# A nanobody against a Paraprevotella DUF3791 protein, substitution by substitution

The starting design is a nanobody (VHH) that sits against a largely helical surface of its target, a DUF3791 domain-containing protein from Paraprevotella.

Target sequence: MEKYIELSNEEIRLGFVSTCIESVAAALKRPYHEVFLRMKKTGMIRDYIYHCYDALHSDSLENVTAELIGLLKKRGG

Starting design: QVQLVESGGGVVQPGRSLRLSCAASGFTISDYINGWYRQAPGKQRELVASIGPYTGSTNYADSVKGRFTISRDNSKNTMYLQMNSLKPEDTAVYYCATSSLSPRTGGPDEHWGQGTQVTVSS

Backbone model:
């Protein structure tokens, strides 16, 4: 029964956002909540990862993670 | 002032090649995700290719892998799309775009070109 739940496009994008935060946190070796707040303060959550979903989700997670770390450091996060 | 200008579109026969150019002024494209999008009549715009700002990694739609190549020349502030082995289904208006965060406001910082027509027909 649970296998037939269809996710909305918004839910899919938010799932991708969560995956990106986890990946960045793992790469930086920092707690998830700390990295989430740092990324949120710079606008990366809504206005980069979510907004640019089409360009980001089709790349490898390794590449996306490296791009996000670069952006986070550039924006003082 | 900020501007993206596409060029290089045209009418070609199947199997031929075209190279699209997108010249930017008023900002540095290497700070942004650079991408090419296309829209055929009656269809939604789709991402064709993108190149990342920090690693330079490239990504392609499945329908163009092995045929199209995105590149960037930072000294000319220009991105390119090399389109080889063109097919009739590649017919569309092609747009270049750049995306990042505004350093001033933290909101989206997105720029789009006007579009250039590519038509592949015999």
């Amino acid at each position: 029964m649970e296998k037939y739940i269809e996710l909305s496009n918004e839910e899919i994008r938010l799932g991708f956002v969560s995956t990106c935060i986890e990946s960045v946190a793992a790469a930086l070796k920092r707690p998830y909540h700390e990295v989430f707040l740092r990324m949120k303060k710079t606008g990366m959550i809504r206005d980069y990862i979510y907004h640019c979903y089409d360009a980001l989700h089709s790349d490898s997670l390794e590449n996306v993670t490296a791009e996000l770390i670069g952006l986070l450091k550039k924006r003082g996060g | 002032q900020v501007q993206l200008v596409e060029s290089g579109g045209g009418v070609v026969q199947p199997g031929r090649s075209l190279r699209l150019s997108c010249a930017a002024s008023g900002f540095t494209i290497s700070d942004y995700i650079n991408g090419w999008y296309r829209q055929a009549p009656g269809k939604q715009r789709e991402l064709v290719a993108s190149i990342g700002p920090y690693t330079g990694s490239t990504n392609y739609a499945d329908s163009v892998k092995g045929r199209f190549t995105i590149s960037r020349d930072n000294s000319k502030n220009t991105m390119y799309l090399q389109m080889n082995s063109l097919k009739p289904e590649d017919t569309a208006v092609y747009y270049c775009a750049t995306s990042s965060l505004s350093p001033r406001t933290g909101g989206p910082d997105e720029h789009w070109g006007q579009g250039t027509q590519v038509t592949v027909s015999s």

Every structure here is predicted, and every statement about binding is inferred from those predictions, with nothing measured. Residues are numbered sequentially along each chain, not by an antibody scheme.

In the binder's CDR1, I33 rests on target Y48, C52, A55 and L56, and D31 forms a salt bridge with target K74. CDR2 gathers around target E67 and reaches target S58, D59 and N63. In CDR3, L101 lies among target G43, M44, D47, Y48 and L71, while P108 and E110 meet target D47 and H51. Framework residue L47 leans on target A55.

Each candidate is made from the working design, the best so far, and compared with it.

## 1. E110D

Binder E110 lies against target H51 and hydrogen bonds to it. Bearing the E110D substitution, the binder is predicted to bind the target more strongly, and this becomes the working design. Aspartate keeps the hydrogen bond with a shorter side chain, which may cost less flexibility to hold in place.

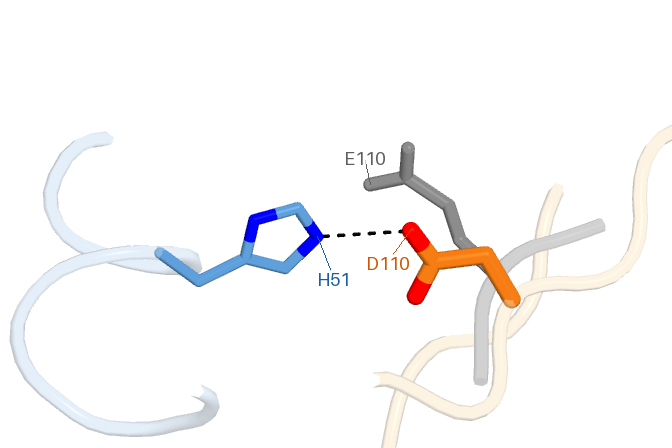
E110D beside target H51, with the old side chain in gray, the new one in orange and the target residue in blue. Dashes in these pictures mark polar contacts in a single prediction; a bond that most other predictions lack is treated as absent in the text.

## 2. P108A

The ring of binder P108 touches target D47 and H51. Swapping in P108A is expected to leave an about equally good binder, so the working design keeps proline. Alanine retains only the contact with H51, suggesting that the ring itself contributes little.

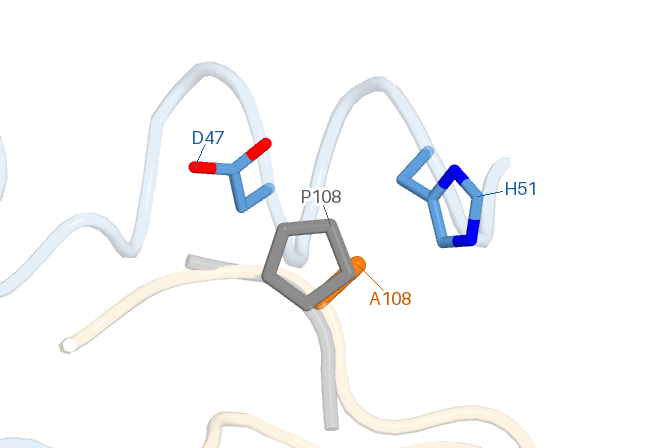
P108A with target D47 and H51.

## 3. P53A and Y54S

In CDR2, P53 meets target E67, and Y54 spreads across target E67, G70 and L71. Introduce P53A with Y54S and what you get is a steep decline in predicted binding. The binder can no longer be placed reliably, and the pair is dropped. Losing the aromatic surface or loosening the loop could be responsible, but the two effects cannot be separated.

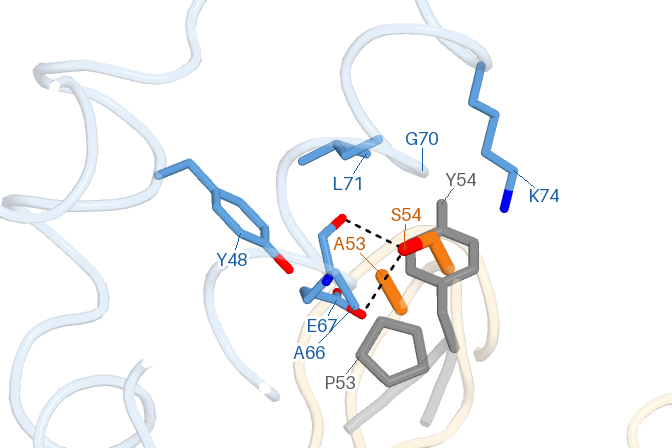
P53A and Y54S with target Y48, A66, E67, G70, L71 and K74.

## 4. P103T

P103, in CDR3, only grazes target R75. Against the target, P103T makes for a far worse binder in the prediction, with no dependable bound arrangement, so proline stays. Such a slight contact does not explain the loss. Proline restricts the backbone, and here it may hold CDR3 in a shape that fits.

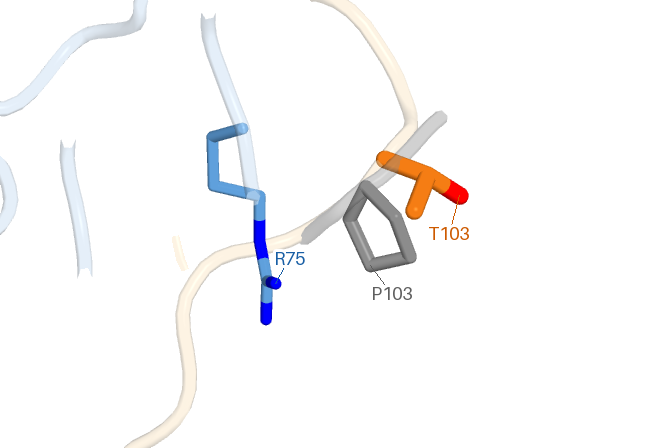
P103T, laid onto the earlier design's pose, with target R75.

## 5. Y54H and L101V

Binder Y54 covers target E67, G70 and L71. Binder L101 nestles among target G43, M44, D47, Y48 and L71, with a backbone hydrogen bond to target R75. Following Y54H and L101V, this binder is predicted to bind much more weakly, and neither is kept. Its position on the target becomes uncertain. Histidine is smaller and more polar than tyrosine, and valine has less reach than leucine, so either could spoil the fit.

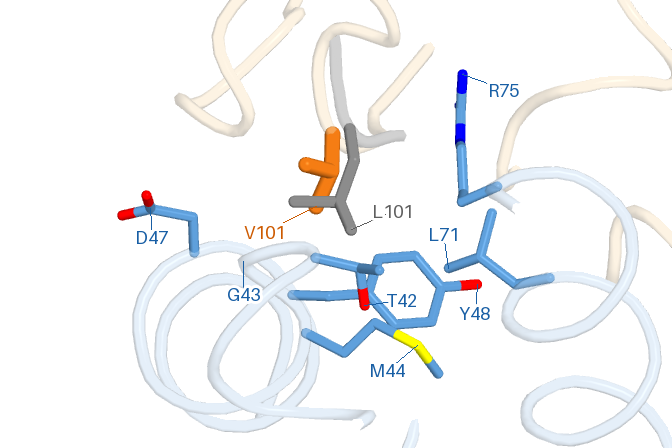
L101V with target T42, G43, M44, D47, Y48, L71 and R75.

## 6. S50G

S50, in CDR2, makes only glancing contact with target A55. S50G is likely a wash for predicted binding, and serine remains. Glycine has no consistent partner. Binder S57 gains a hydrogen bond to target N63, while binder I33 and T55 lose close contact with target A55 and E67, respectively. These shifts may offset one another.

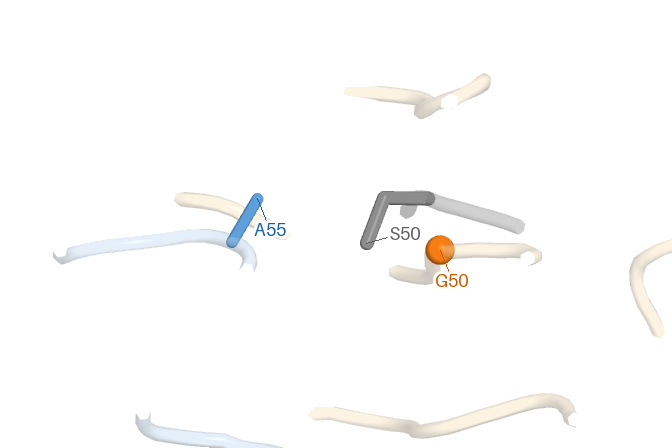
S50G with target A55.

## 7. T55G

T55, in CDR2, presses against target E67 and hydrogen bonds to it. Bearing T55G, the binder is predicted to bind far less strongly, and the candidate is discarded. No trustworthy complex emerges. Glycine removes a hydroxyl suited to the target's carboxylate and also frees the backbone, both plausible costs.

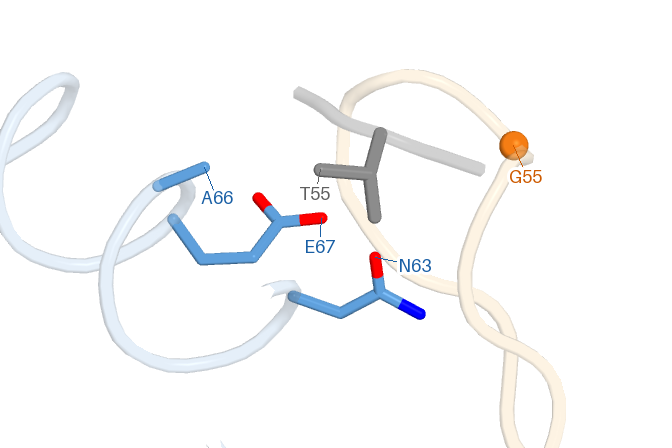
T55G, laid onto the earlier design's pose, with target N63, A66 and E67.

## 8. S100G

S100, in CDR3, brushes target Y48, L71 and R75. Swapping in S100G leaves a stronger predicted binder, and the substitution is carried forward.

Glycine only skims target Y48 and C52, but contacts shift elsewhere. Binder Y54 now meets target K74, binder T55 meets target A66, and binder L101 trades target G43 and M44 for side-chain contact with R75. Binder S57 loses its hydrogen bond to target D59. The benefit may be indirect, with a small, flexible residue letting the loops settle differently.

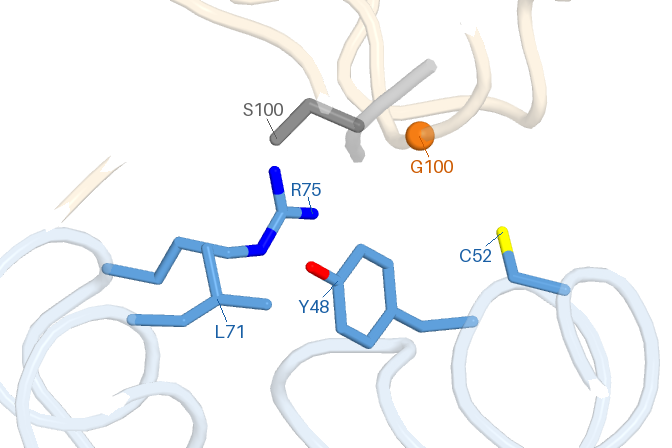
S100G with target Y48, C52, L71 and R75.

## 9. D31L

Binder D31, salt-bridged to target K74 at the start, touches it only lightly in the working design. Introduce D31L and what you get is a large decline in computed binding, so aspartate stays. The candidate has no reliable placement. A negative charge near the lysine may matter even without close contact, and leucine offers only a nonpolar surface.

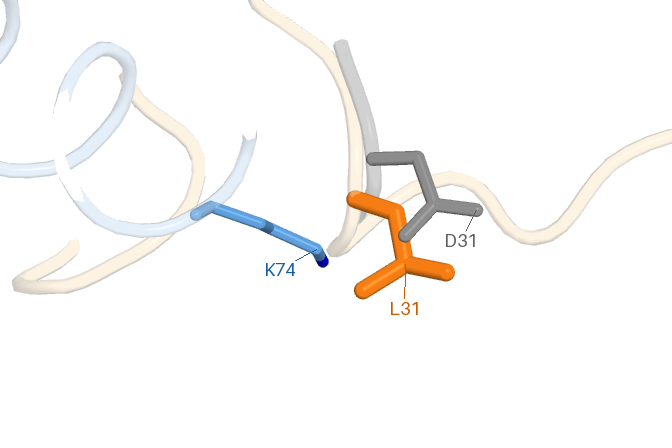
D31L, laid onto the earlier design's pose, with target K74.

## 10. P108L

Binder P108 still rests on target D47 and H51. Against the target, P108L makes for a worse predicted binder and is set aside. Leucine touches the same residues, and contacts even appear elsewhere, including hydrogen bonds from binder S57 to target D59 and from the binder's S102 backbone to target R75. The contacts do not explain the decline, though a bulky hydrophobic group may suit this polar spot poorly.

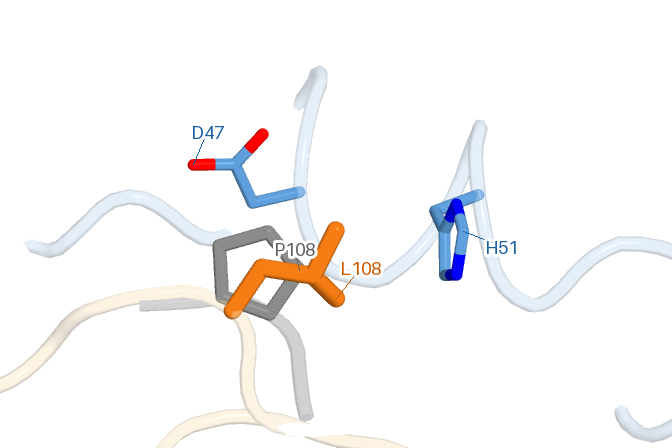
P108L with target D47 and H51.

## 11. G52L

G52, in CDR2, has no side chain and scarcely reaches target E67. Following G52L, this binder is predicted to bind more strongly, and leucine joins the working design.

The new side chain lies against target L56, D59 and E67. Binder S57 gains hydrogen bonds to target D59 and N63, while binder N59 exchanges its hydrogen bond to target S58 for simple contact. Leucine probably fills empty space, meeting the target's leucine and the carbon portions of the acidic side chains.

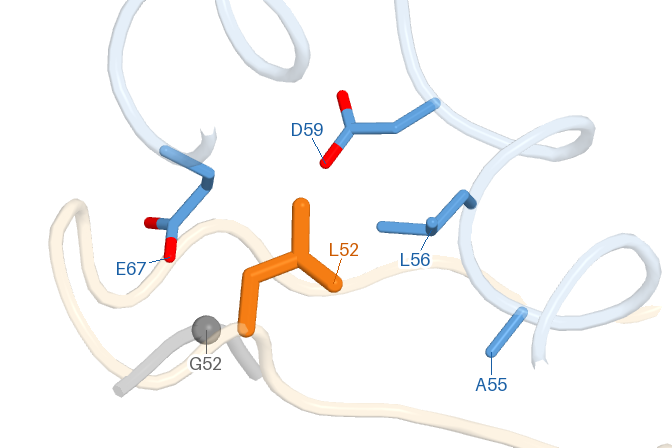
G52L with target A55, L56, D59 and E67.

## 12. L52R

Binder L52 now sits between target L56 and the acidic D59 and E67. L52R is likely a major setback for predicted binding, and leucine is retained.

Arginine keeps those contacts, forms a salt bridge with target D59 and hydrogen bonds to the backbone of target A55. However, binder Y54 no longer rests on target E67, and binder S57 loses its bond to target N63. Accommodating a long, charged side chain seems to cost more than the salt bridge repays.

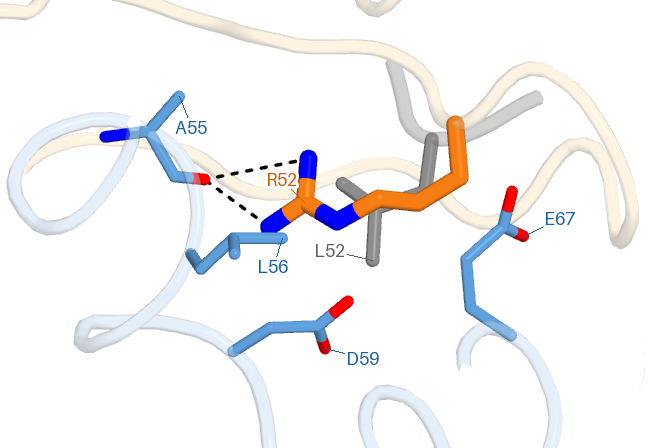
L52R with target A55, L56, D59 and E67.

## 13. L52N

Asparagine is a polar replacement of similar size for binder L52, which touches target L56, D59 and E67. Bearing L52N, the binder is expected to bind less strongly, so the working design stands.

Asparagine hydrogen bonds to target D59 and E67 but gives up L56. Binder Y54 gains contact with target A66, yet both it and binder T55 lose their hydrogen bonds to E67. The amide may compete for a partner that the loop already serves.

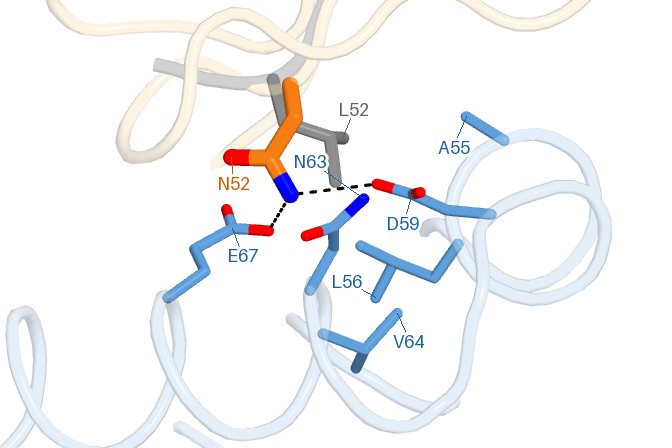
L52N with target A55, L56, D59, N63, V64 and E67.

## 14. S99F and P108A

In CDR3, S99 just reaches target C52, and P108 lies against target D47. Swapping in S99F and P108A leaves a stronger binder in the prediction, and both are carried forward.

Phenylalanine settles on target C52, alanine touches target D47 and H51, and binder L101 regains target G43. Since P108A alone makes little difference in candidate 2, the ring covering the cysteine is the likelier contributor. That comparison uses an earlier design, however, so a joint effect remains possible.

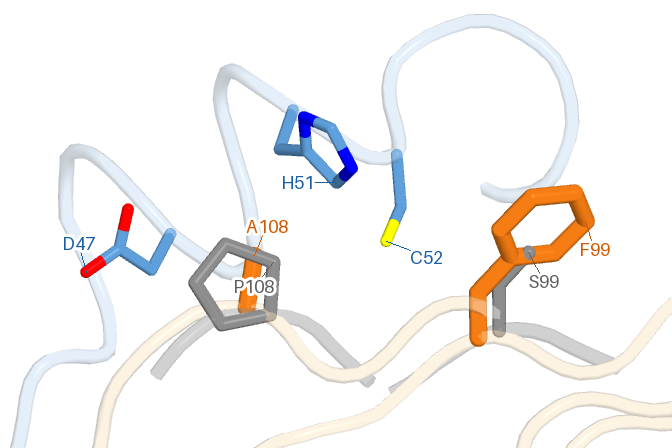
S99F and P108A with target D47, H51 and C52.

## 15. N34L

N34, in CDR1, has no lasting contact with the target. Introduce N34L and what you get is no real shift in predicted binding, so asparagine remains. Leucine finds no partner either, which probably explains the indifference, although binder L101 loses contact with target R75.

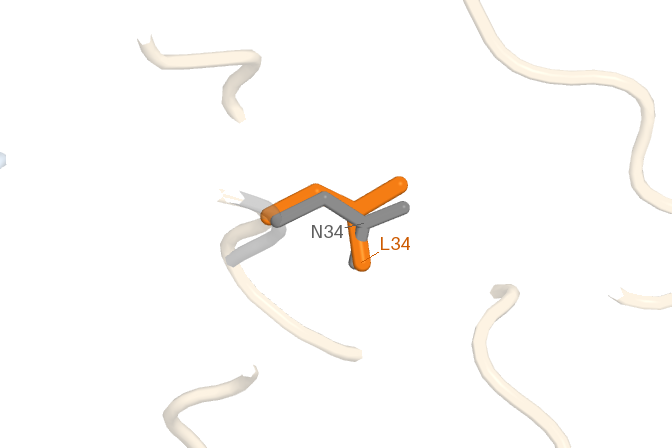
N34L, with no target residue close enough to be drawn.

## 16. I33Q

Binder I33 sits on the patch formed by target Y48, C52, A55 and L56. Against the target, I33Q makes for a far worse predicted binder and is not kept. Glutamine only grazes the same residues. The patch is largely hydrophobic, so a polar amide probably cannot replace the close fit of branched isoleucine.

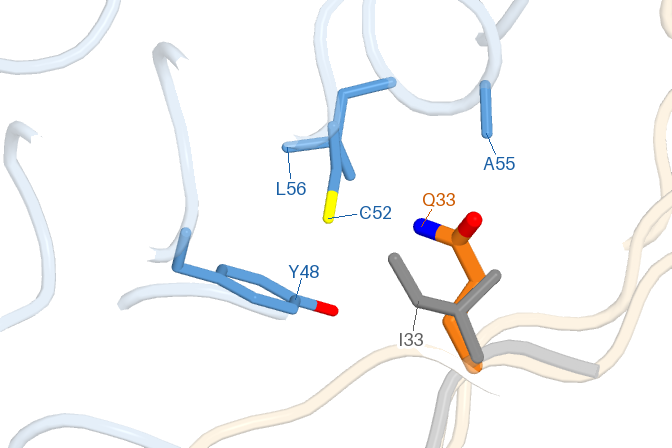
I33Q with target Y48, C52, A55 and L56.

## 17. F99Y

This substitution adds a hydroxyl to binder F99, whose ring covers target C52. Following F99Y, this binder is modelled as binding more weakly, and phenylalanine stays. Tyrosine still touches C52 and also reaches target A55. Its hydroxyl may give up water in these nonpolar surroundings without gaining a hydrogen bond in return.

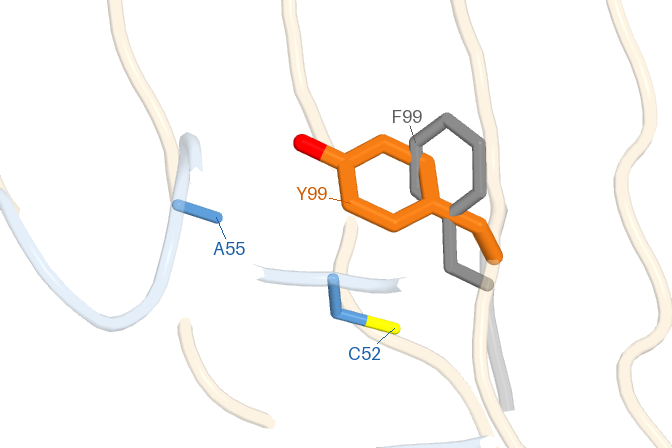
F99Y with target C52 and A55.

## 18. L52Y

Here an aromatic ring replaces binder L52 against target L56, D59 and E67. L52Y is likely a setback for predicted binding, and leucine stays.

Tyrosine keeps those contacts, extends to target N63 and V64, and hydrogen bonds to target D59. Meanwhile, binder N59 switches its hydrogen bond from target D59 to S58, and binder I33 loses target C52. As with arginine and asparagine, the new interactions appear to come at the neighbours' expense.

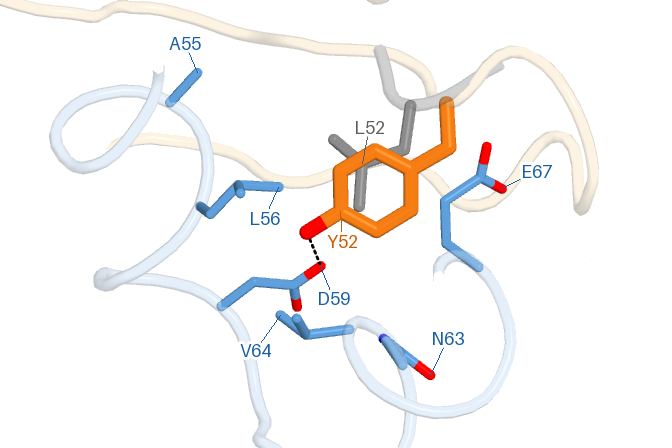
L52Y with target A55, L56, D59, N63, V64 and E67.

## 19. S102Q

S102, in CDR3, hydrogen bonds through its backbone to target R75. Bearing S102Q, the binder is predicted to bind with about unchanged strength, so serine is kept. The bond persists, and binder P103 gains a backbone hydrogen bond to the same arginine. The side chain probably matters little because the backbone makes the contact.

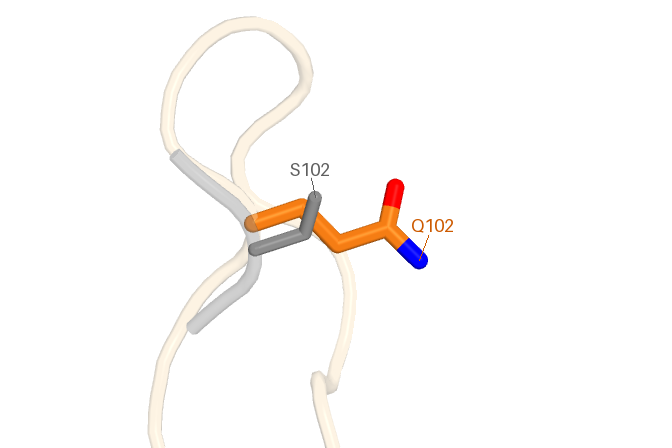
S102Q, with no target residue close enough to be drawn.

## The final design

The best design is candidate 14, which carries G52L, S99F, S100G, P108A and E110D. It is predicted to bind far better than the starting design, and its interface is modelled with confidence.

Final sequence: QVQLVESGGGVVQPGRSLRLSCAASGFTISDYINGWYRQAPGKQRELVASILPYTGSTNYADSVKGRFTISRDNSKNTMYLQMNSLKPEDTAVYYCATFGLSPRTGGADDHWGQGTQVTVSS

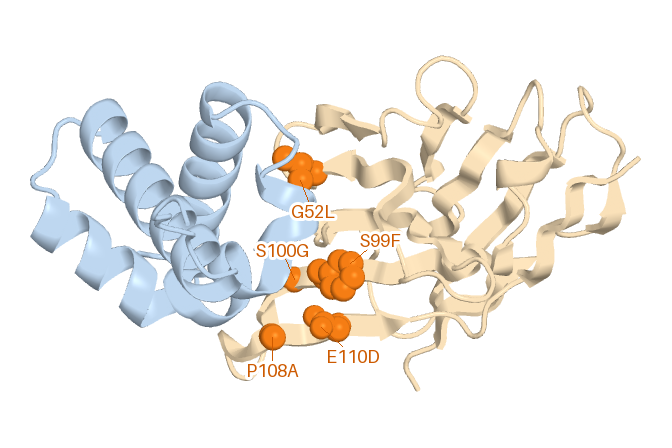
The whole final complex, with the target in pale blue, the binder in pale orange and the side chains that differ from the start as orange spheres.

## What this target wants from a binder

The predictions favor nonpolar cover for target Y48, C52, A55 and L56, supplied by binder I33, L52 and F99. Around that patch they favor polar partners: binder T55 for target E67, binder D31 for target K74, and binder D110 for target H51. Binder S57 and N59 add hydrogen bonds around target D59.

Loop shape also seems to count, with glycine preferred at binder position 100 and proline at 103. Binder P53, Y54 and L101 are worth preserving, although the evidence comes only from paired substitutions. Binder positions 34, 50 and 102 tolerate the replacements tried, and 108 accepts compact proline or alanine better than leucine.

The predictions argue against putting polar or charged groups on the hydrophobic patch, stripping the side chain from binder T55, or making binder D31 nonpolar. They also discourage adding a hydrogen bond or salt bridge that displaces the contacts CDR2 already makes with target D59, N63 and E67.